# Mutating a nanobody against a plasmid stabilization protein

The target is a plasmid stabilization protein from Methanobacteriaceae.

Target sequence: MNYKLFEHDKAKKFFKKHEKNKKLLLRINKEYKNILKNPFNSAYKELNSVKCPKCHRARVGNYRIIFYISERKGFIEIIDIIPRKDDYKLF

Starting nanobody, numbered sequentially along the chain: EVQLVESGGGLVQPGGSLTLSCAASGFLFFLYGMAWYRQAPGKKRELVAFISDEGDIKYMDSVKGRFTISRDNAKNSVYLQMNSLRAEDTAVYYCAAINEFNGSISWGQGTLVTVSS

A model of the two together, with the target as the first chain:
């Protein structure tokens, strides 16, 4: 089954906020493609968060892509993109 | 808001050439796949050429070797060089921006290409 990837508003706002940093945005876009190829890669560790207990994270430099896999719908939802230092704020 | 503005259409004789241009704004162009579609009167809109955000290119069979798609990310523009034009190439040509992750398409207004004697 081919997954489709959809961005939540926080992820879209990240792209707008960083629109002049093309190198960063290209790296995030590449990681989106990697997630689509293998969303269950063991490198995408589960988030230890009450607010999103089944969310996963992918590293891109000093940032984390927070995503959820909706297996029934065949969707990957990009919830947020946050600085690594802010991982604890997901609670 | 995605905005796509095509130009370069016109009347040309068989065997002639045209270059179509599409100026894009309102989105992060360099992250999107871009395409040219065409629609002849009474027919369905069909994909003519596609170029991915990474520069991978695909053409419909009938235009291979005659048409060339290219993009210039610095100018937020995509082009279609059309050579050896035939009557069957007559159509309204649409620029399209494609979200490669979910398949959604944003359309331009179209530019008419007429190939006739």
């Amino acid at each position: 089954m081919n997954y489709k990837l959809f961005e939540h508003d926080k992820a879209k706002k990240f792209f707008k906020k960083h629109e002049k940093n093309k190198k960063l945005l290209l790296r995030i876009n590449k990681e989106y493609k990697n997630i689509l190829k293998n969303p269950f890669n063991s490198a995408y560790k589960e988030l230890n968060s009450v607010k999103c207990p089944k969310c996963h994270r992918a590293r891109v430099g000093n940032y984390r892509i927070i995503f959820y896999i909706s297996e029934r719908k065949g969707f990957i939802e990009i919830i947020d993109i946050i600085p690594r230092k802010d991982d604890y704020k997901l609670f | 808001e995605v905005q796509l503005v095509e130009s370069g259409g016109g009347l040309v004789q068989p065997g002639g050439s045209l270059t179509l241009s599409c100026a894009a704004s309102g989105f992060l162009f360099f992250l999107y796949g871009m395409a040219w579609y065409r629609q002849a009167p009474g027919k369905k809109r069909e994909l003519v050429a596609f170029i991915s955000d990474e520069g991978d290119i695909k053409y419909m069979d009938s235009v291979k070797g005659r048409f060339t798609i290219s993009r210039d990310n610095a100018k937020n523009s995509v082009y279609l060089q059309m050579n050896s034009l035939r009557a069957e190439d007559t159509a309204v040509y649409y620029c399209a921006a494609i979200n490669e992750f979910n398949g959604s398409i944003s359309w331009g207004q179209g530019t008419l290409v007429t190939v006739s004697s």

The structures and binding effects below are a prediction model's presumably sensible guesses, not measurements.

## Round 1

The first mutation is N to T at position 102, in the nanobody's CDR3, where the asparagine rests against target F6. Predicted binding is much weaker than for the starting design, which remains the incumbent. The variant has no reliable placement on the target. Threonine branches close to the backbone and may fit this loop poorly.

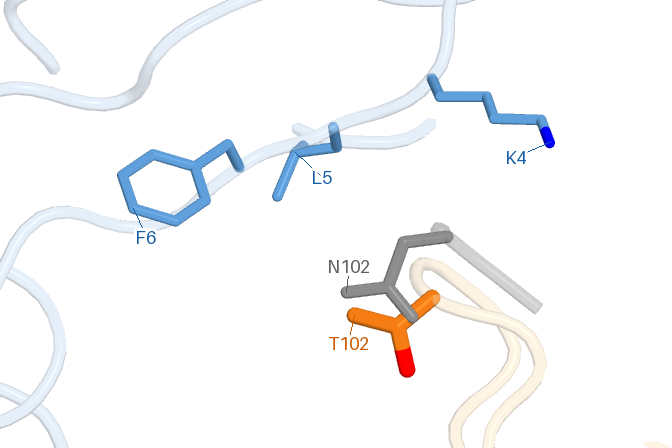
N to T at position 102, with the old side chain in gray, the new one in orange, and target K4, L5 and F6 in blue. Each close-up shows one of several predicted models, with close polar atoms joined by dashes; the text goes by what most predictions agree on, which may be fewer bonds.

## Round 2

In CDR2, E to L at position 54 replaces a glutamate that forms a salt bridge with target K33. The variant underperforms in silico. Leucine only grazes target L26 and K33, probably too little to repay the lost charge pair.

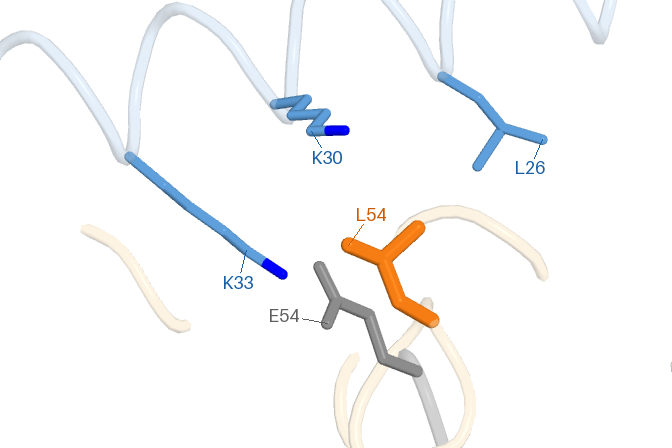
E to L at position 54, near target L26, K30 and K33.

## Round 3

E to W at position 54 exchanges the same partner of target K33 for a large aromatic residue. This is computed to be strongly unfavorable. The binding mode becomes uncertain, perhaps because added bulk compounds the loss of the salt bridge.

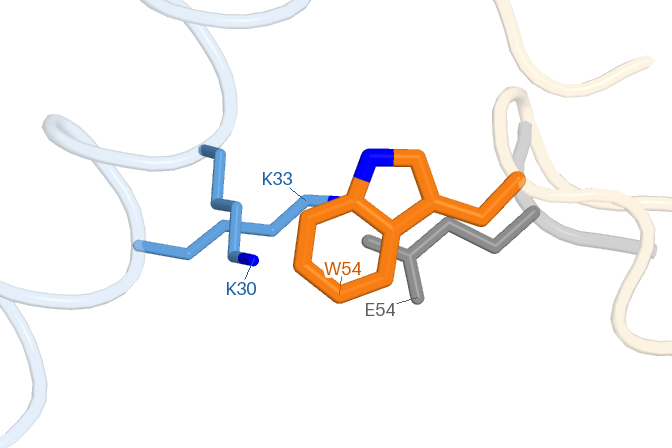
E to W at position 54, beside target K30 and K33.

## Round 4

Two mutations come together: L to R at position 28, in CDR1, and E to W at position 54. The old residues touch target F15 and K33, respectively. The pair is predicted to weaken binding greatly. No dependable complex emerges, but the tryptophan alone already has that effect, so arginine's share is unknown.

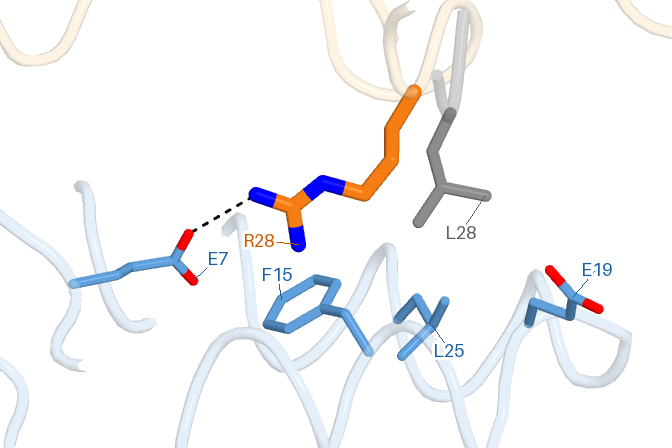
L to R at position 28, with target E7, F15, E19 and L25.

## Round 5

F to E at position 101 alters a CDR3 residue that lies against target L5, N29, Y32, K33 and L36 and shares a backbone hydrogen bond with L5. The mutation is predicted to destabilize the complex severely. The nanobody cannot be placed with confidence, plausibly because a carboxylate is costly to bury among leucines and a tyrosine.

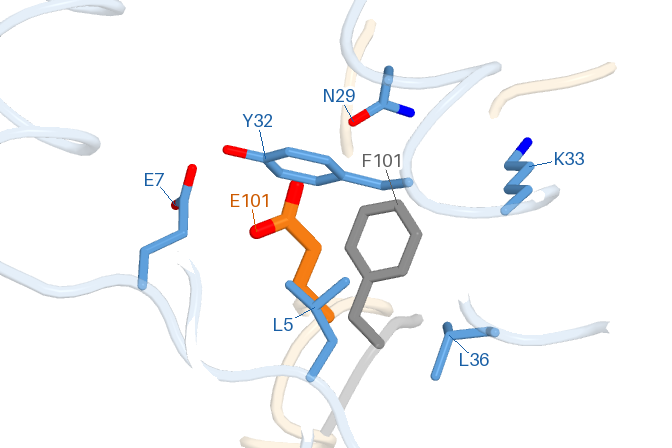
F to E at position 101, overlaid on the incumbent's pose, with target L5, N29, Y32, K33 and L36.

## Round 6

The CDR1 leucine that contacts target F15 and N29 changes next, through L to Q at position 31. Predicted binding is far weaker. The resulting arrangement is unreliable; a polar amide presumably makes a poor substitute for hydrocarbon beside the target's phenyl ring.

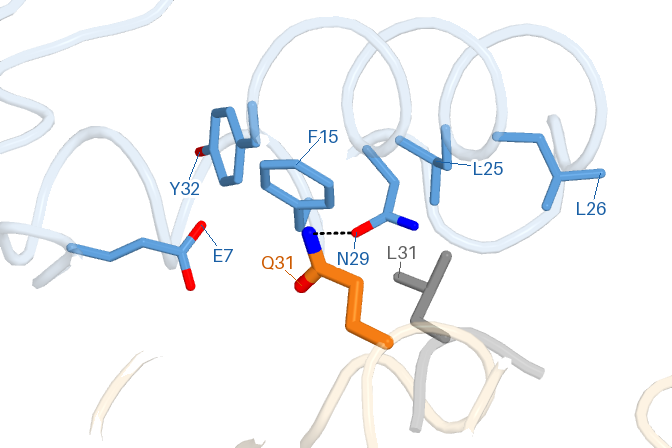
L to Q at position 31, among target F15, L25, L26 and N29.

## Round 7

F to Q at position 101 puts a neutral amide in place of the ring lying between target L5, Y32 and L36. The variant underperforms badly in silico. It yields no trustworthy complex, suggesting that charge is not the whole explanation for round 5. This flexible side chain may simply fit poorly.

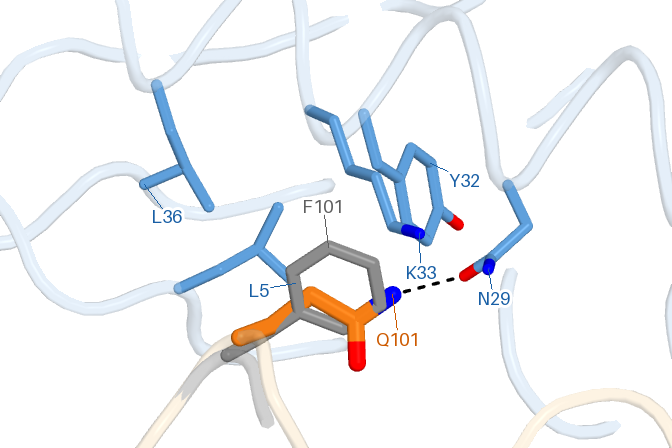
F to Q at position 101, with target L5, N29, Y32, K33 and L36.

## Round 8

With F to S at position 101, the same ring by target L5 and L36 gives way to a small hydroxyl side chain. The change is computed to be highly unfavorable. Its contacts cannot be read reliably, but serine may be too short to fill the site or reach polar partners.

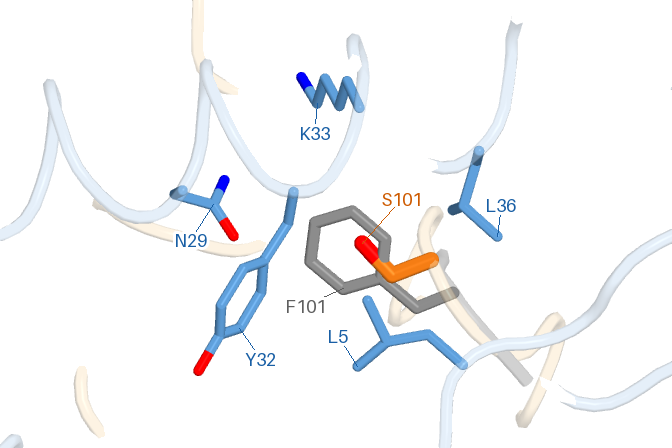
F to S at position 101, amid target L5, N29, Y32, K33 and L36.

## Round 9

F to E at position 30 replaces a CDR1 ring that leans on target K22, L25 and L26. This is predicted to weaken binding sharply. No convincing bound structure results. Although glutamate could in principle pair with the lysine, the two leucines probably call for a nonpolar partner.

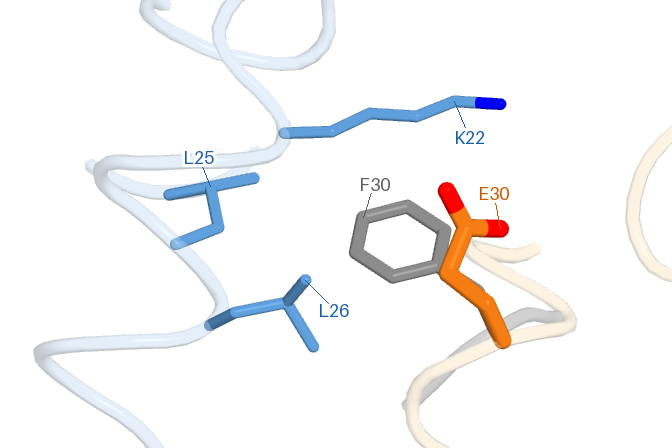
F to E at position 30, overlaid on the incumbent's pose, with target K22, L25 and L26.

## Round 10

D to G at position 53 removes a CDR2 side chain that hydrogen-bonds to target N29 and forms a salt bridge with K33. Predicted binding is weaker. Glycine keeps no steady contact with the target, and the missing polar interactions likely account for the decline.

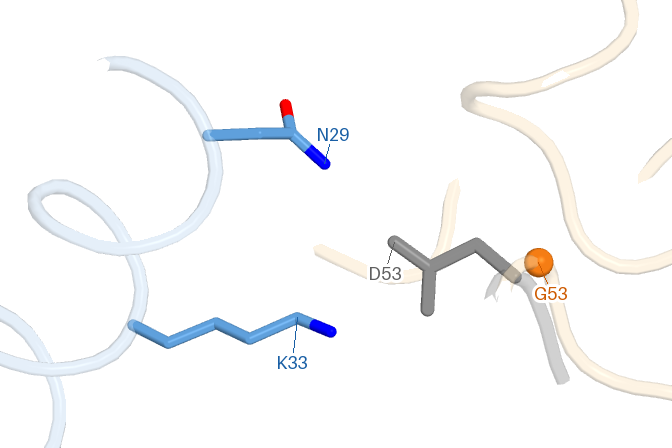
D to G at position 53, near target N29 and K33.

## Round 11

L to P at position 28 changes one of the leucines touching target F15. The mutation is computed to be unfavorable. Proline makes no lasting contact, though binder N102 gains a hydrogen bond to the backbone of target L5. That bond apparently cannot offset the lost packing or proline's constraint on the loop.

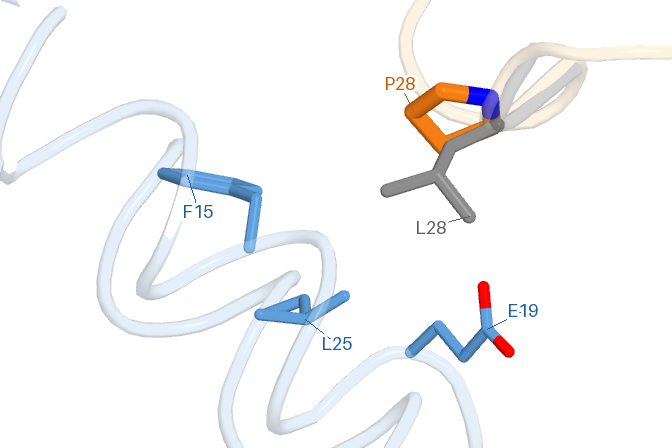
L to P at position 28, with target F15, E19 and L25.

## Round 12

D to H at position 53 swaps the aspartate bonded to target N29 and K33 for an imidazole. Predicted binding is essentially unchanged, and the starting design stays the incumbent. Histidine hydrogen-bonds to target K33, which suggests that a negative charge is dispensable here.

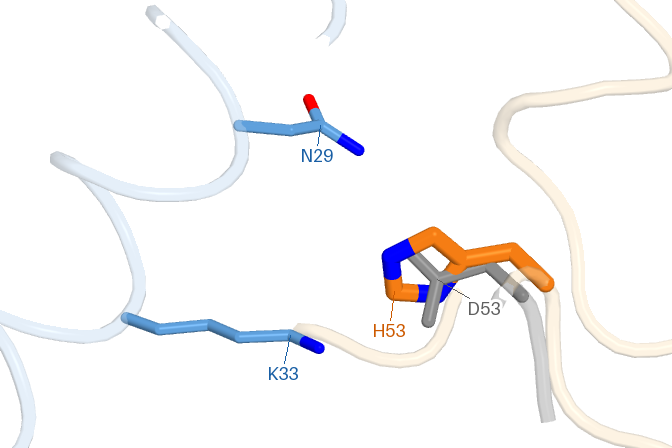
D to H at position 53, beside target N29 and K33.

## Round 13

D to K at position 53 reverses the charge of that same partner of target N29 and K33. It is predicted to destabilize the complex greatly. The nanobody's placement becomes doubtful, with repulsion from target K33 a likely cause.

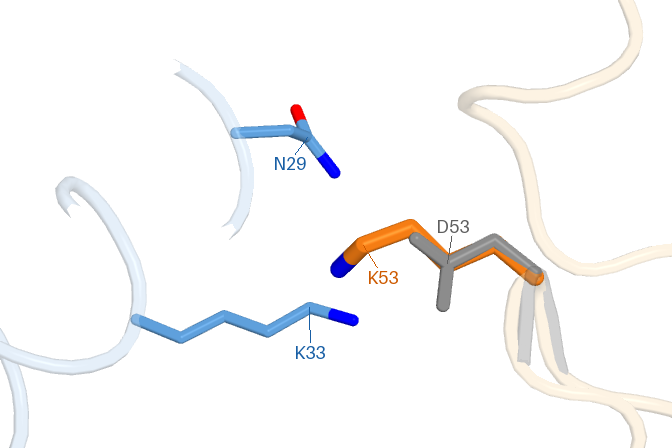
D to K at position 53, overlaid on the incumbent's pose, with target N29 and K33.

## Round 14

Y to K at position 32 affects a tyrosine in the binder's CDR1 that has no consistent target contact. The variant outperforms the starting design in silico and becomes the incumbent. Lysine makes no steady contact either, while binder N102 gains a hydrogen bond to the backbone of target L5. The effect may be indirect; the contacts do not fully explain it.

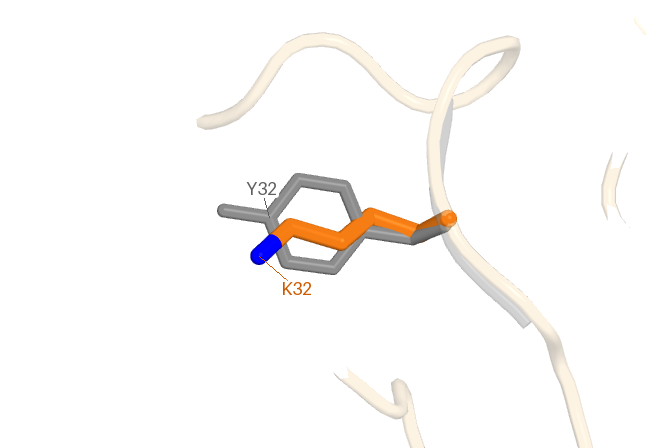
Y to K at binder position 32, with no target residue close enough to be drawn.

## Round 15

F to N at position 101 puts a short amide in place of the ring contacting target L5, N29, Y32, K33 and L36. The mutation is predicted to strengthen binding and is carried forward with binder K32.

Asparagine keeps the backbone bond to target L5, still touches L5 and L36, and adds a hydrogen bond to N29. Binder E54 also gains a salt bridge with target K30. Asparagine may have a polar reach that glutamine and serine lack, although those were tried before position 32 changed.

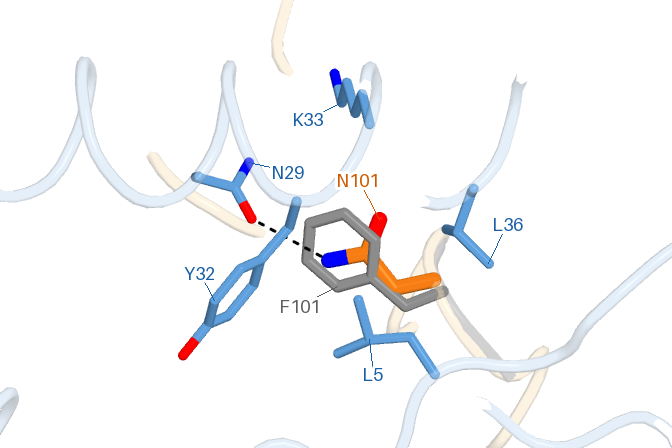
F to N at position 101, among target L5, N29, Y32, K33 and L36.

## Round 16

This round combines D to Y at position 53 with E to L at position 54. The aspartate bonds to target N29 and K33, and the glutamate pairs with target K30 and K33. Together the mutations are computed to be favorable, and both enter the incumbent.

Tyrosine settles against target L26 and N29, while leucine has no steady contact. Binder E100 gains a backbone hydrogen bond to target K33, and binder N101 now touches target Y32 and hydrogen-bonds to K33. Removing the acids may free that lysine for CDR3. Round 2 argues against a benefit from leucine alone, but neither mutation is isolated on this background.

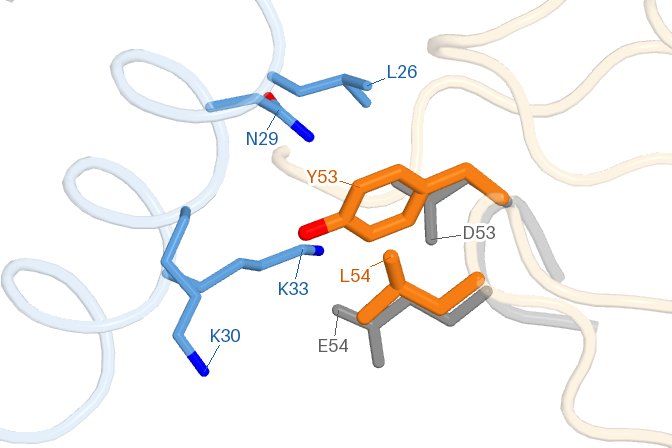
D to Y at position 53 and E to L at position 54, with target L26, N29, K30 and K33.

## Round 17

N to L at position 101 replaces the residue that hydrogen-bonds to target L5, N29 and K33 and touches L5, Y32 and L36. Predicted binding is much weaker than the incumbent's. Leucine contacts target L5, Y32, K33 and L36 but makes none of those hydrogen bonds. Binder E100 also loses its bond to target K33, and binder N102 leaves target F6. Nonpolar packing alone seems insufficient here.

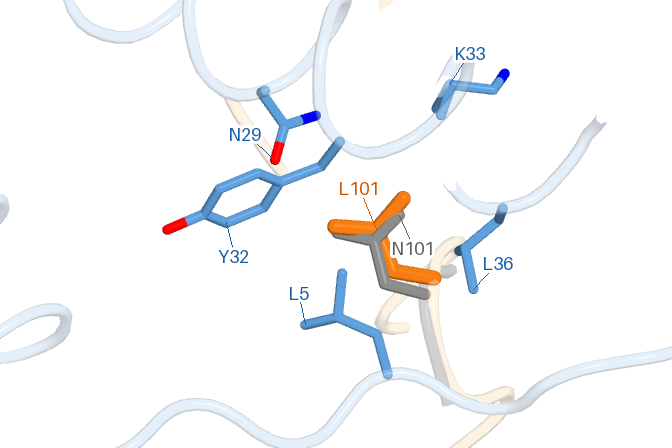
N to L at position 101, with target L5, N29, Y32, K33 and L36.

## Round 18

Y to N at position 53 exchanges the ring resting on target L26 and N29 for an amide. The variant underperforms the incumbent by a wide margin in silico. Asparagine hydrogen-bonds to target K33, and binder E100 trades its backbone bond to that lysine for a salt bridge. Binder N101 loses its contacts with target Y32 and K33. The tyrosine therefore appears to supply packing while leaving the lysine well placed for CDR3.

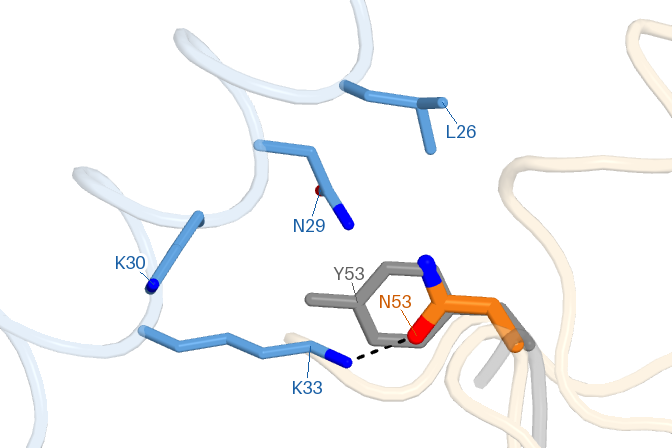
Y to N at position 53, near target L26, N29, K30 and K33.

## Round 19

L to E at position 28 brings an acid to the site where leucine meets target F15. This is computed to be strongly unfavorable, and the incumbent stands. No credible binding mode remains. Lost nonpolar contact is a likely reason, perhaps worsened by repulsion from nearby target E19.

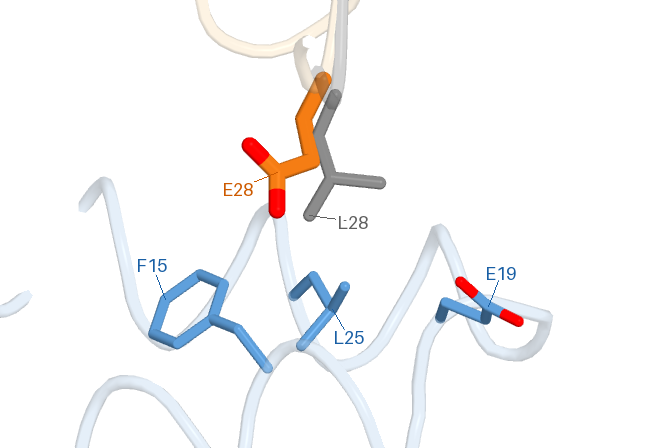
L to E at position 28, with target F15, E19 and L25.

## What the predictions favor

The best design comes from round 16 and carries Y to K at position 32, D to Y at position 53, E to L at position 54 and F to N at position 101. Its predicted binding is far stronger than the starting design's, and its interface is modelled with confidence.

Final sequence: EVQLVESGGGLVQPGGSLTLSCAASGFLFFLKGMAWYRQAPGKKRELVAFISYLGDIKYMDSVKGRFTISRDNAKNSVYLQMNSLRAEDTAVYYCAAINENNGSISWGQGTLVTVSS

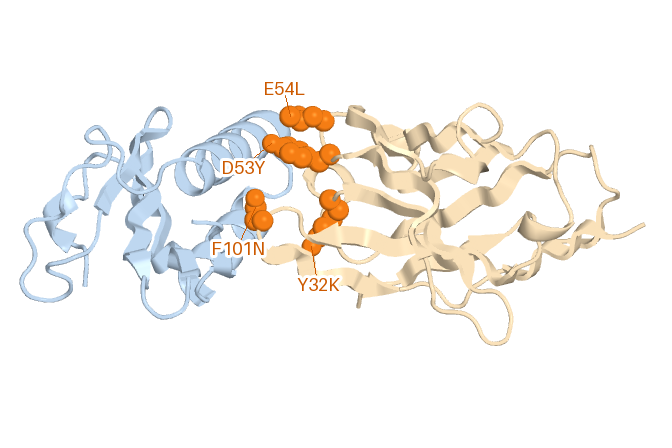
The final complex, with the target in pale blue, the binder in pale orange and the side chains that differ from the start as orange spheres.

In CDR1, the predictions favor nonpolar side chains. Binder L28, F30 and L31 together cover target F15, K22, L25, L26 and N29, and every replacement tried among them underperforms.

In CDR3, they favor precise hydrogen bonding. Binder N101 pairs with the backbone of target L5 and bonds to N29 and K33, while the backbone of binder E100 also engages target K33. Binder N102 bonds to the backbone of target L5 and rests on F6.

In CDR2, they favor Y53 against target L26 and N29, introduced alongside L54. Binder L54 and K32 make no steady contacts, so their roles remain uncertain.

The computed results argue against charge or proline at position 28, polar replacements at 30 and 31, glycine, lysine or asparagine at 53, tryptophan at 54 and threonine at 102. At 101, phenylalanine is tolerated, but glutamate, glutamine, serine and leucine are all predicted to weaken binding greatly. Despite its lysines, this surface appears to reward close packing and well-placed hydrogen bonds more than salt bridges.